A tryptophan lies within the largely helical site considered here on the CRISPR system Cms protein Csm2 from Pseudomonadota, among other aromatic and charged residues. The binder is a 78-residue minibinder. All structures and binding outcomes below come from a prediction model, not from measurement.

Target sequence: MNGSHSSSGGTVKSPADDIFKRIRFGEQLDPDLFDGVAKDVAKSLNNKNTNKPTQLRRFYDEICLWAEKVAVEEGRFEEYIPFIRMMNAKAAYAKGRNNLVDDGFVKLMNHCLGQVKDAKSMGRFKLFMEAVMGFYKELRPKDS

Starting binder: SREEVKEAVRRFKEEAPYMTAREIRAKSSDILIKVYALAGEKAAIAYLEEWGKVDEYNDESYRRFAHNISDRFLELLG

Structure prediction before any mutation:
Amino acid sequence: MNGSHSSSGGTVKSPADDIFKRIRFGEQLDPDLFDGVAKDVAKSLNNKNTNKPTQLRRFYDEICLWAEKVAVEEGRFEEYIPFIRMMNAKAAYAKGRNNLVDDGFVKLMNHCLGQVKDAKSMGRFKLFMEAVMGFYKELRPKDS
Amino acid sequence: SREEVKEAVRRFKEEAPYMTAREIRAKSSDILIKVYALAGEKAAIAYLEEWGKVDEYNDESYRRFAHNISDRFLELLG
């Protein structure tokens, strides 16, 4: 009984949906969030000829910049959140340009950004992606 | 104020040729926030259109981005 993933990756029903349910940045964090969950996400992104580490690093660098900015200026979070969420549009542009990133990455960004509600959750998003990037480097050491 | 934001855009345009891609990414975000406060969604649309042209494997494309978006922002601000 397994037709669980959509081969196109453009639908809601995919194996990545089960992984995404474990990505939660509020209240009590899953003990495995920055470990097993991040590792599984890194594996799900490892598609040859897309999601090169250099592409993902540009998004990670932007996530770090926003995490620092909102941590220093917590009172301005509501002013910044539309521009933080603009990373979804940037991911869509990267996908549209010869699949520099794939649907899995776009959906991951959408899921994570949808949970950013304040400086604290933004910081957790940054820590999560840091773990993902660390595991991803192990999976694709020559593609950086 | 509008004039202060216009001056910030002009300075960004003048300095961007001497910036790294990382510096351009960071500074252009700060500039967008300021321009958006005055020009609204037209600023965000212009920004995303020019961002979509950036070749992320070519640092010089970031300098073209900075030049072009600065001109578009100044146009929006009058």
């Amino acid at each position: 009984m397994n037709g669980s993933h959509s081969s196109s990756g453009g639908t809601v029903k995919s194996p990545a949906d089960d992984i995404f349910k474990r990505i939660r940045f509020g209240e009590q964090l899953d003990p495995d969030l920055f470990d097993g969950v991040a590792k599984d996400v890194a594996k799900s992104l490892n598609n040859k000829n897309t999601n090169k580490p250099t592409q993902l690093r540009r998004f990670y660098d932007e996530i770090c910049l926003w995490a620092e900015k909102v941590a220093v200026e917590e009172g301005r979070f509501e002013e910044y959140i539309p521009f933080i969420r603009m990373m979804n549009a940037k991911a869509a542009y990267a996908k549209g340009r010869n699949n520099l990133v794939d649907d899995g990455f776009v959906k991951l960004m959408n899921h994570c950004l949808g949970q950013v509600k304040d400086a604290k959750s933004m910081g957790r998003f940054k820590l999560f992606m840091e773990a993902v990037m660390g595991f991803y480097k192990e999976l694709r050491p020559k593609d950086s | 104020s509008r004039e202060e934001v216009k001056e910030a855009v002009r300075r960004f345009k003048e300095e961007a040729p001497y910036m790294t891609a990382r510096e351009i990414r960071a500074k252009s975000s700060d500039i967008l926030i300021k321009v958006y406060a005055l020009a609204g969604e037209k600023a965000a649309i212009a920004y995303l259109e020019e961002w979509g042209k950036v070749d992320e494997y070519n640092d010089e494309s970031y300098r073209r981005f900075a030049h072009n978006i600065s001109d578009r922002f100044l146009e929006l601000l009058g």

Replacements are always in the binder. Each variant is built on and compared with the incumbent, the best design so far.

## Variant 1: Helix 2 and the loop

Problem: What do R25K and I33L in helix 2 do alongside E56I in the loop after helix 3?

Solution: The variant ranks far worse. In the incumbent, R25 forms a salt bridge with target D61, I33 packs against target W66, Y80 and F83, and E56 meets target R58. The variant has no reliable pose, so its contacts cannot reveal which replacement is responsible.

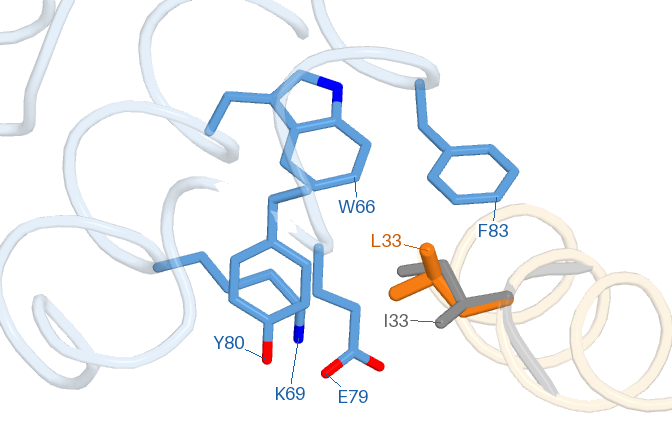
I33L, overlaid on the earlier pose near target W66, Y80 and F83, with the old side chain gray, the new one orange and target residues blue. These views use one predicted model apiece and draw its polar contacts as dashes; only those that persist from model to model count as bonds in the text.

## Variant 2: Position 36

Problem: How does Y36M, in helix 2, fare?

Solution: It underperforms badly in silico. Y36 rests against target F83, and with methionine the model finds no convincing placement. A flexible chain may be a poor substitute for a flat ring against this phenylalanine.

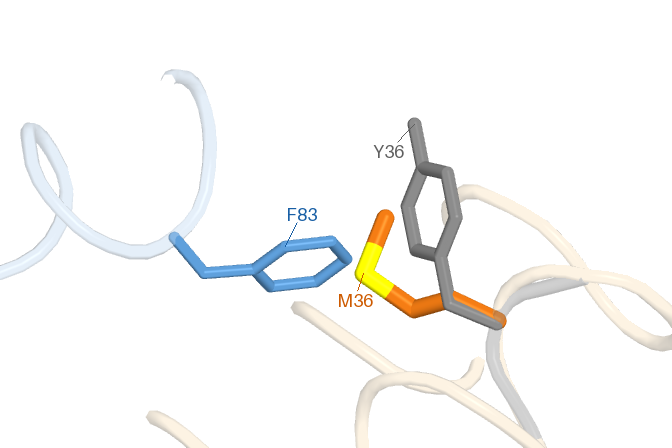
Y36M beside target F83, overlaid on the earlier pose.

## Variant 3: Helix 3 and the loop

Problem: What follows from Y47E and W51Y in helix 3, plus E56W?

Solution: By the model, the binder is much less likely to bind. Y47 and W51 both lie against target K90, with Y47 also covering target M86. Glutamate could in principle pair with the lysine, but no dependable pose emerges, and blame cannot be divided.

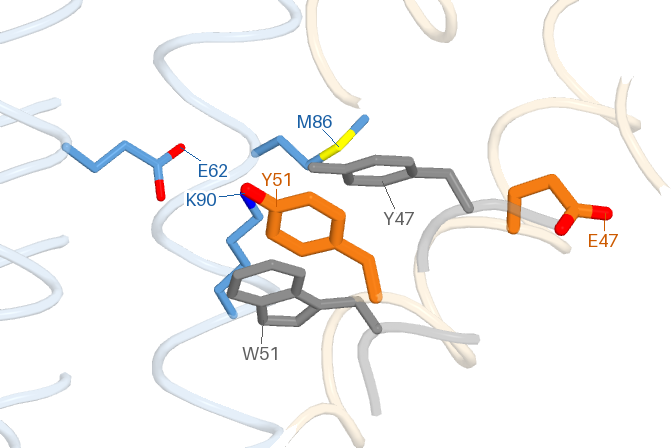
W51Y and Y47E on the earlier pose, near target E62, M86 and K90.

## Variant 4: Nonpolar positions

Problem: How do A26E, L32I, L48Q and W51M act together?

Solution: The modelled interaction gets far weaker. The original residues pack on the target: A26 on L65, L32 on F83 and M86, L48 on M86, A89 and Y93, and W51 on K90. Polar groups may suit these surfaces poorly, though the uncertain pose leaves that untested.

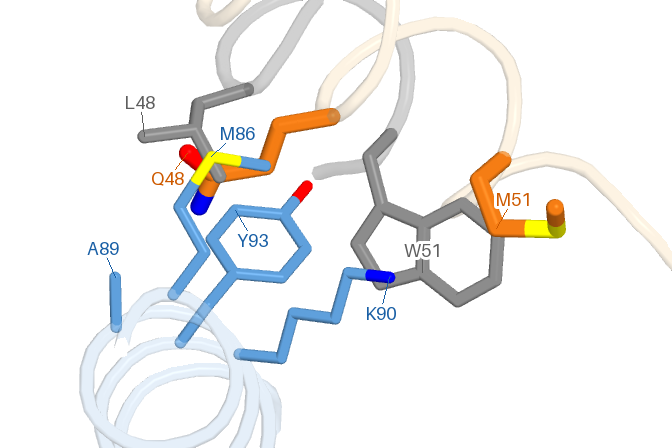
L48Q and W51M with target M86, A89, K90 and Y93.

## Variant 5: Position 47

Problem: Can glutamine stand in for tyrosine, as Y47Q?

Solution: This variant ranks far worse. Y47 packs on target M86 and K90 and hydrogen-bonds to the lysine. Glutamine can also hydrogen-bond, yet yields no trustworthy pose, suggesting that the ring's broad surface matters.

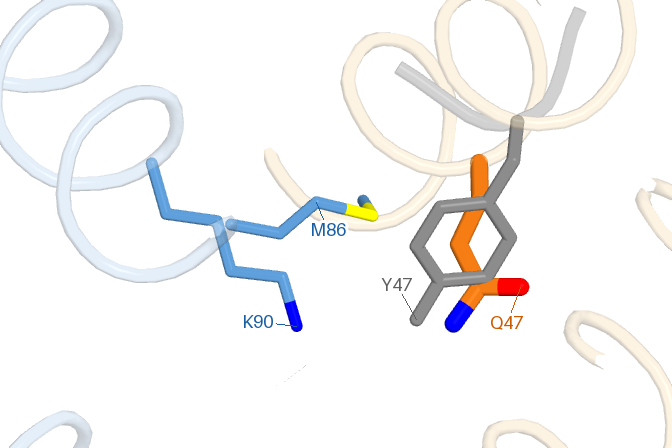
Y47Q with target M86 and K90.

## Variant 6: Position 48

Problem: What does L48F do in helix 3?

Solution: It makes binding much less likely, by the model. Leucine nestles among target M86, A89 and Y93, whereas the phenylalanine variant cannot be placed with confidence. Both are hydrophobic, so the likely difficulty is the ring's size or shape.

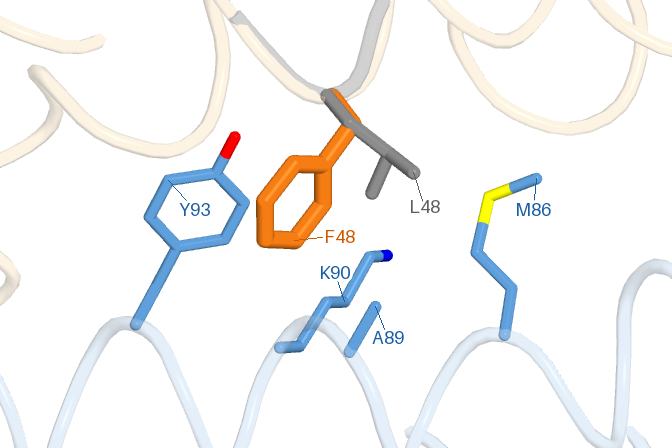
L48F on the earlier pose, near target M86, A89, K90 and Y93.

## Variant 7: Tyrosines and a lysine

Problem: What comes of Y36L, Y47F and K53L?

Solution: The combination underperforms severely in silico, with no settled pose. It removes the ring facing target F83, the hydroxyl bonded to target K90, and a lysine that only grazes target R97. Variant 2 makes position 36 a suspect, without proving it.

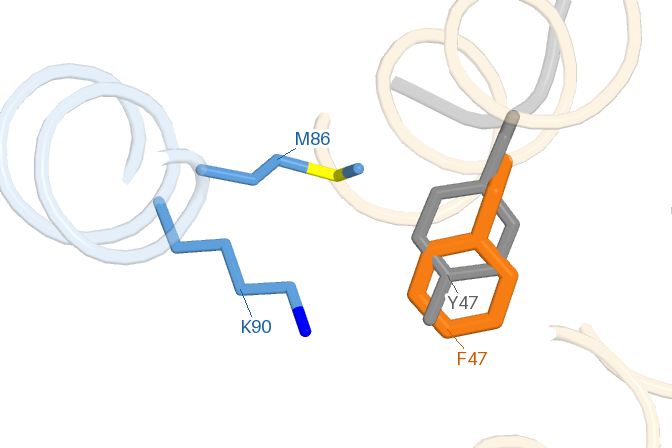
Y47F with target M86 and K90.

## Variant 8: Redistributing bulk

Problem: How does the binder take S29Y, W51T and G52L?

Solution: It ranks worse. Y29 packs on target W66, which serine hardly reached, and hydrogen-bonds to target E62 and K90. T51 still meets target K90, while L52 trades glycine's backbone hydrogen bond to target R97 for packing on target Y93. Elsewhere, binder R22, L32 and Y47 lose contacts, and the losses may outweigh the gains.

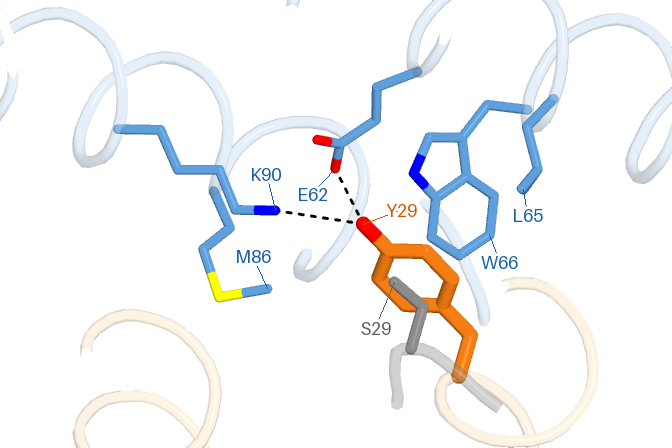
S29Y with target E62, L65, W66, M86 and K90.

## Variant 9: Similar shapes and a reversed charge

Problem: What is the effect of R25K, L32I, L48M and E56K?

Solution: The modelled interaction weakens sharply, and no credible pose remains. E56K puts a positive charge where glutamate lay against target R58, while the leucine replacements reshape the surface facing target M86. Either could contribute, as could R25K.

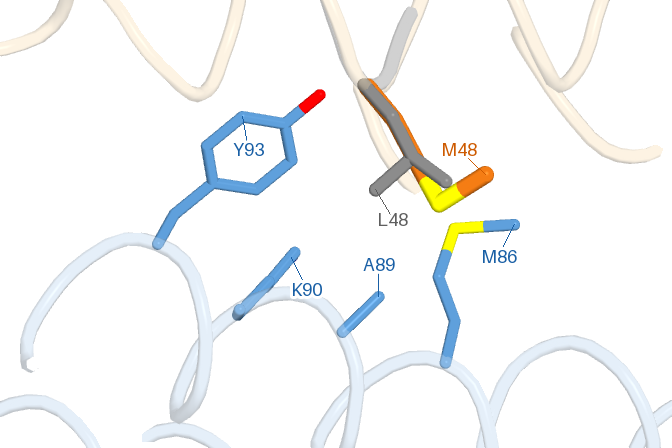
L48M on the earlier pose, near target M86, A89, K90 and Y93.

## Variant 10: A shift in charge

Problem: What happens with R25A, Y36D and, in helix 4, D59E?

Solution: The design ranks far worse. Alanine cannot keep R25's salt bridge to target D61, and aspartate replaces the ring beside target F83 with a charge. Binder D59 scarcely touched the target. Without a reliable pose, the cause stays open. The starting design remains the incumbent.

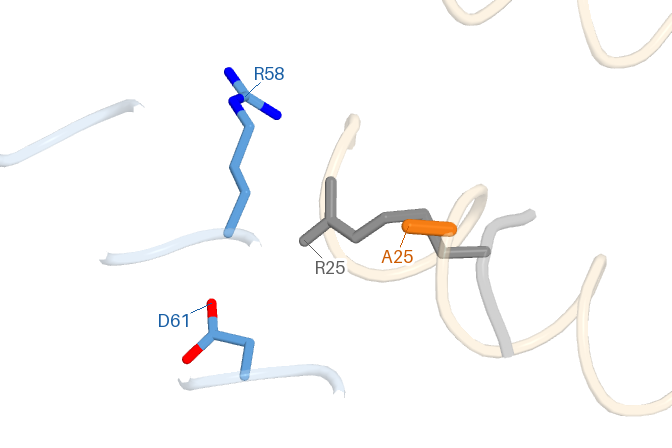
R25A with target R58 and D61.

## Variant 11: Around the loop

Problem: How do E49A in helix 3, Y57H in the loop and Y62E in helix 4 perform?

Solution: Together they outperform the incumbent in silico, and all are carried forward. Position 49 stays marginal, and binder residue 57 moves from target Q55 to R58. Binder E62 has no steady contact, where tyrosine hydrogen-bonded to target R58. Binder W51 and V54 now pack on that arginine, so the benefit may come from rearrangement around it.

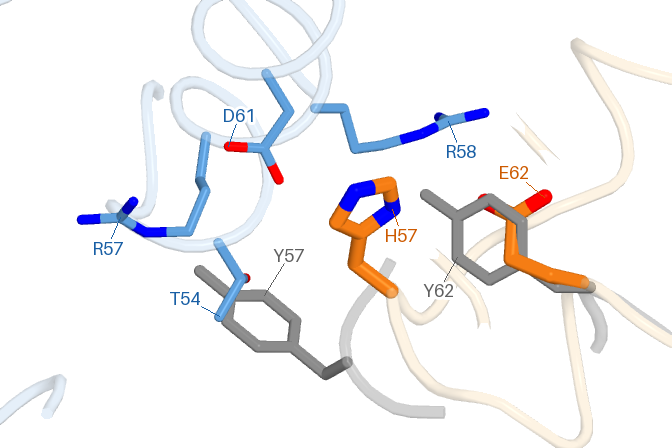
Y57H and Y62E with target T54, R57, R58 and D61, the old binder overlaid on the new pose.

## Variant 12: Position 57

Problem: What does restoring tyrosine, H57Y, do?

Solution: The modelled interaction gets much stronger, making this the incumbent. Histidine packed only on target R58, whereas tyrosine lies against target R57, R58 and D61 and hydrogen-bonds to D61. A longer ring with a polar tip plausibly suits this charged patch. Binder R25 gains a salt bridge to target E62, while Y47 loses its hydrogen bond to target K90, which therefore seems dispensable.

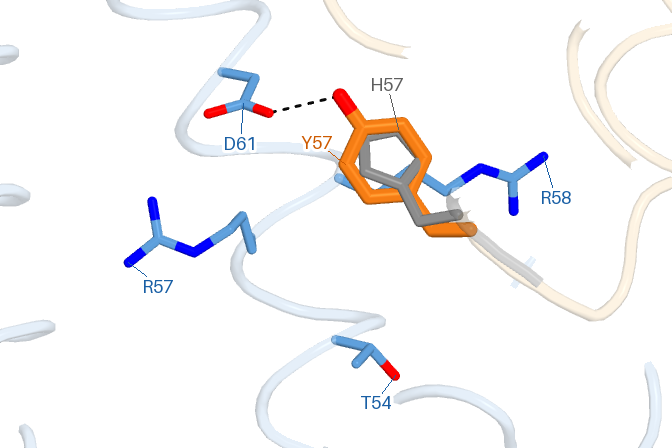
H57Y with target T54, R57, R58 and D61.

## Variant 13: Arginines and tyrosines

Problem: Where do R22K, R25L, Y47R and Y57F leave the design?

Solution: It ranks far worse. K22 and L25 give up the salt bridges to target D61 and E62, respectively, though leucine adds packing. R47 brings a positive charge near target K90. F57 keeps tyrosine's packing but cannot hydrogen-bond to target D61. Poorer polar pairing is a reasonable explanation, with no single culprit established.

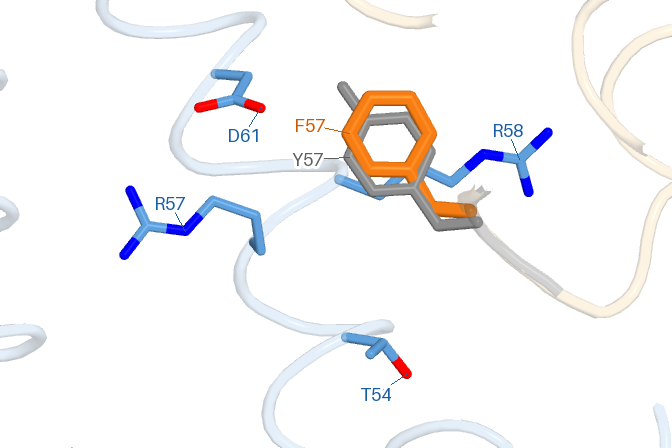
Y57F with target T54, R57, R58 and D61.

## Variant 14: Helices 2 and 3

Problem: What results from D30Y, I33Y, A44M and L48V?

Solution: Binding becomes far less likely, by the model. Y30 packs on target K69 in place of a salt bridge, and Y33 loses target W66. M44 gains packing on target M86, but the shorter V48 retains only target Y93. The new bulk apparently fails to make up for the lost fit.

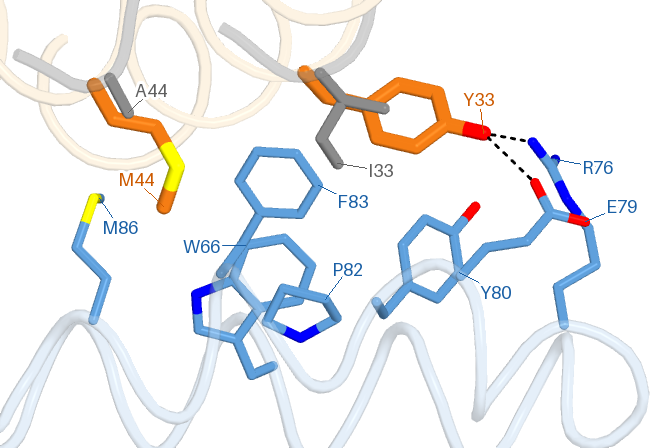
I33Y and A44M among target W66, Y80, F83 and M86.

## Variant 15: Position 62

Problem: What if the binder's helix 4 regains its tyrosine, through E62Y?

Solution: The variant underperforms heavily in silico. Tyrosine recovers its hydrogen bond to target R58, which glutamate only brushed. However, binder W51 loses its backbone bond to that arginine, and R25 switches from target E62 back to D61. This isolates glutamate as the preferred residue, perhaps because it complements the arginine's charge or permits a different seating.

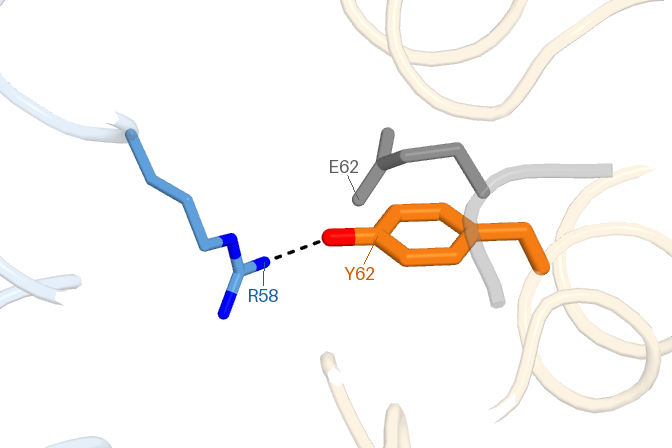
Binder E62Y beside target R58.

## Variant 16: Nonpolar and aromatic side chains

Problem: How do A26Y, L32I and Y47W compare with the incumbent?

Solution: They rank about the same and are not kept. Y26 extends from target L65 to E68 and K69, and W47 spans target F83, M86 and K90. Meanwhile I32 loses target M86, and binder L48 loses target M86 and Y93. Gains and losses may cancel.

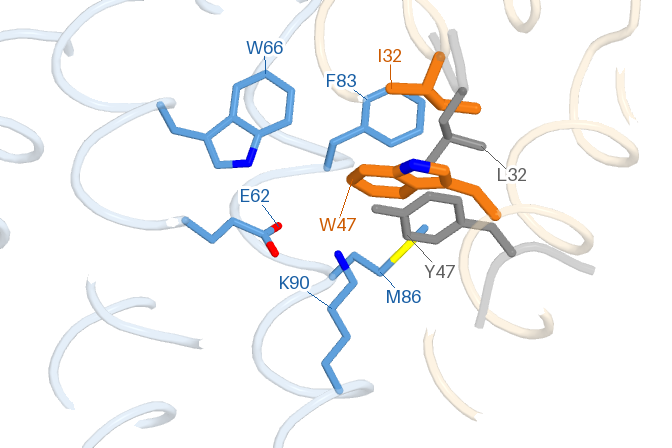
Y47W and L32I near target W66, F83, M86 and K90.

## Variant 17: Across the helices

Problem: What do A26G, S29N, W51Y and S61A do together?

Solution: By the model, this variant is more likely to bind, and it becomes the incumbent. N29 keeps serine's packing on target W66 and adds hydrogen bonds to target E62 and K90. Y51 loses target F59 and Y93 but adds a hydrogen bond to target R58. G26 hardly reaches target L65, and binder A61 has no steady contact. The new hydrogen bonds may explain the gain, though no replacement is isolated.

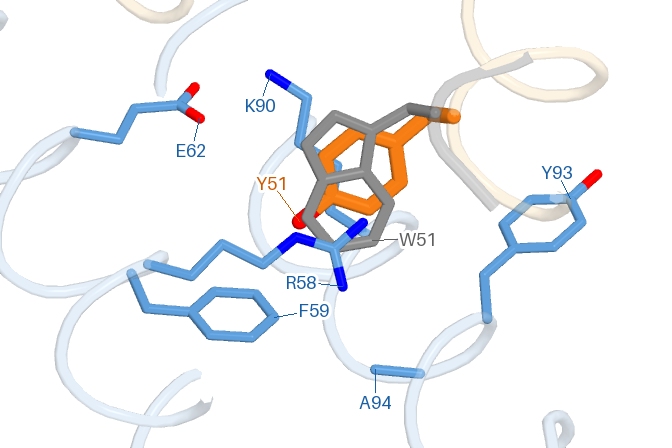
W51Y with target R58, F59, K90 and Y93.

## Variant 18: Charge, size and hydroxyls

Problem: What is the outcome of D30K, I33V, Y51F and Y57L?

Solution: The modelled interaction becomes far weaker. K30 faces target K69 with like charge, and the smaller V33 keeps only target F83. F51 loses the side-chain hydrogen bond to target R58, while L57 loses target R57 and D61. Any of these could be costly.

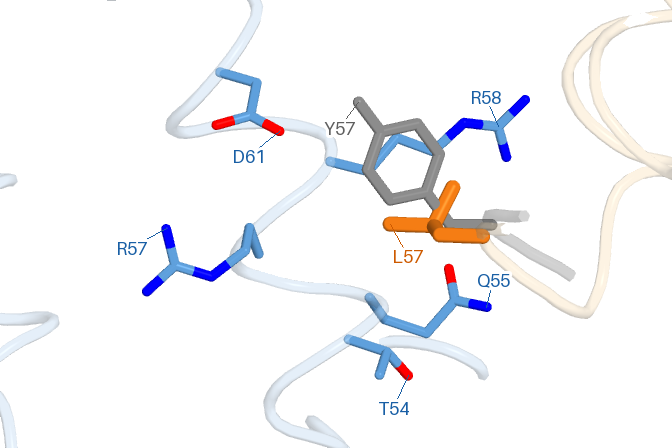
Y57L with target T54, Q55, R57, R58 and D61.

## Variant 19: Position 22

Problem: What does R22K do alone, in helix 2?

Solution: The ranking is essentially unchanged, and the incumbent stays. Lysine still packs on target D61 and L65 but lacks arginine's salt bridge to D61, so that bridge appears to matter little here.

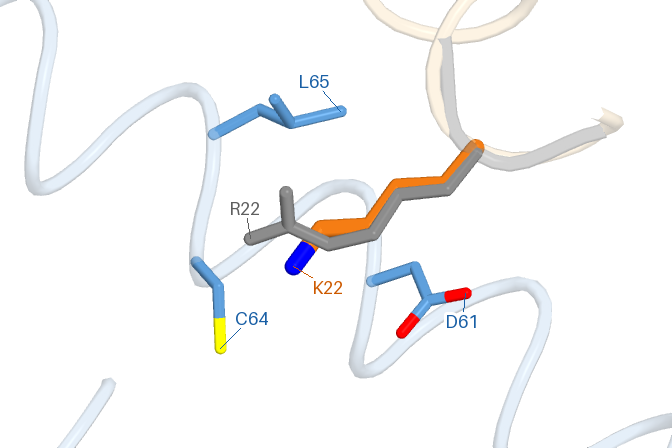
R22K with target D61, C64 and L65.

## The resulting design

The best design overall is variant 17, which ranks far better than the start and has a confidently predicted interface. It carries A26G, S29N, E49A, W51Y, S61A and Y62E.

Final binder: SREEVKEAVRRFKEEAPYMTAREIRGKSNDILIKVYALAGEKAAIAYLAEYGKVDEYNDEAERRFAHNISDRFLELLG

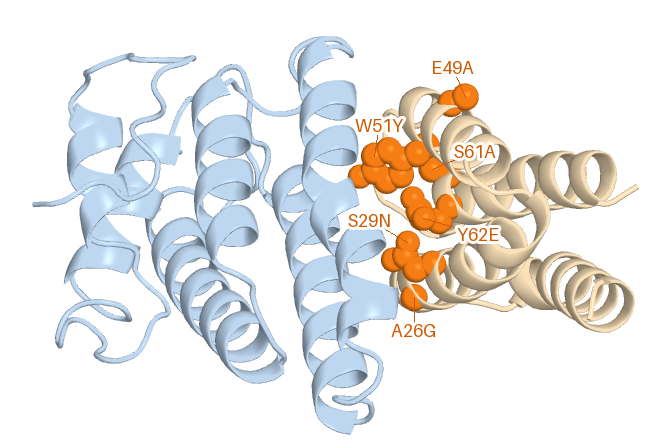
The final complex, with the target pale blue, the binder pale orange and side chains that differ from the start as orange spheres.

## What this target wants

The predictions favor well-fitted nonpolar side chains against target W66, Y80, F83, M86, A89 and Y93. The binder supplies L32, I33, Y36, Y47 and L48. Single replacements support a ring at 36, a large aromatic at 47 and leucine over phenylalanine at 48.

Around target R57, R58 and D61, the clearest predicted preferences are tyrosine over histidine at binder position 57 and glutamate over tyrosine at binder position 62. Evidence from combined replacements also favors Y51 bonding to target R58, N29 bridging target E62 and K90, R25 pairing with target E62, and D30 with target K69. Binder position 22 accepts arginine or lysine.

The predictions argue against stripping the rings from binder positions 36, 47 and 57, enlarging 48 and, more tentatively, placing positive charges at 30 or 47 opposite the target's lysines. An added contact is best judged by what it displaces elsewhere.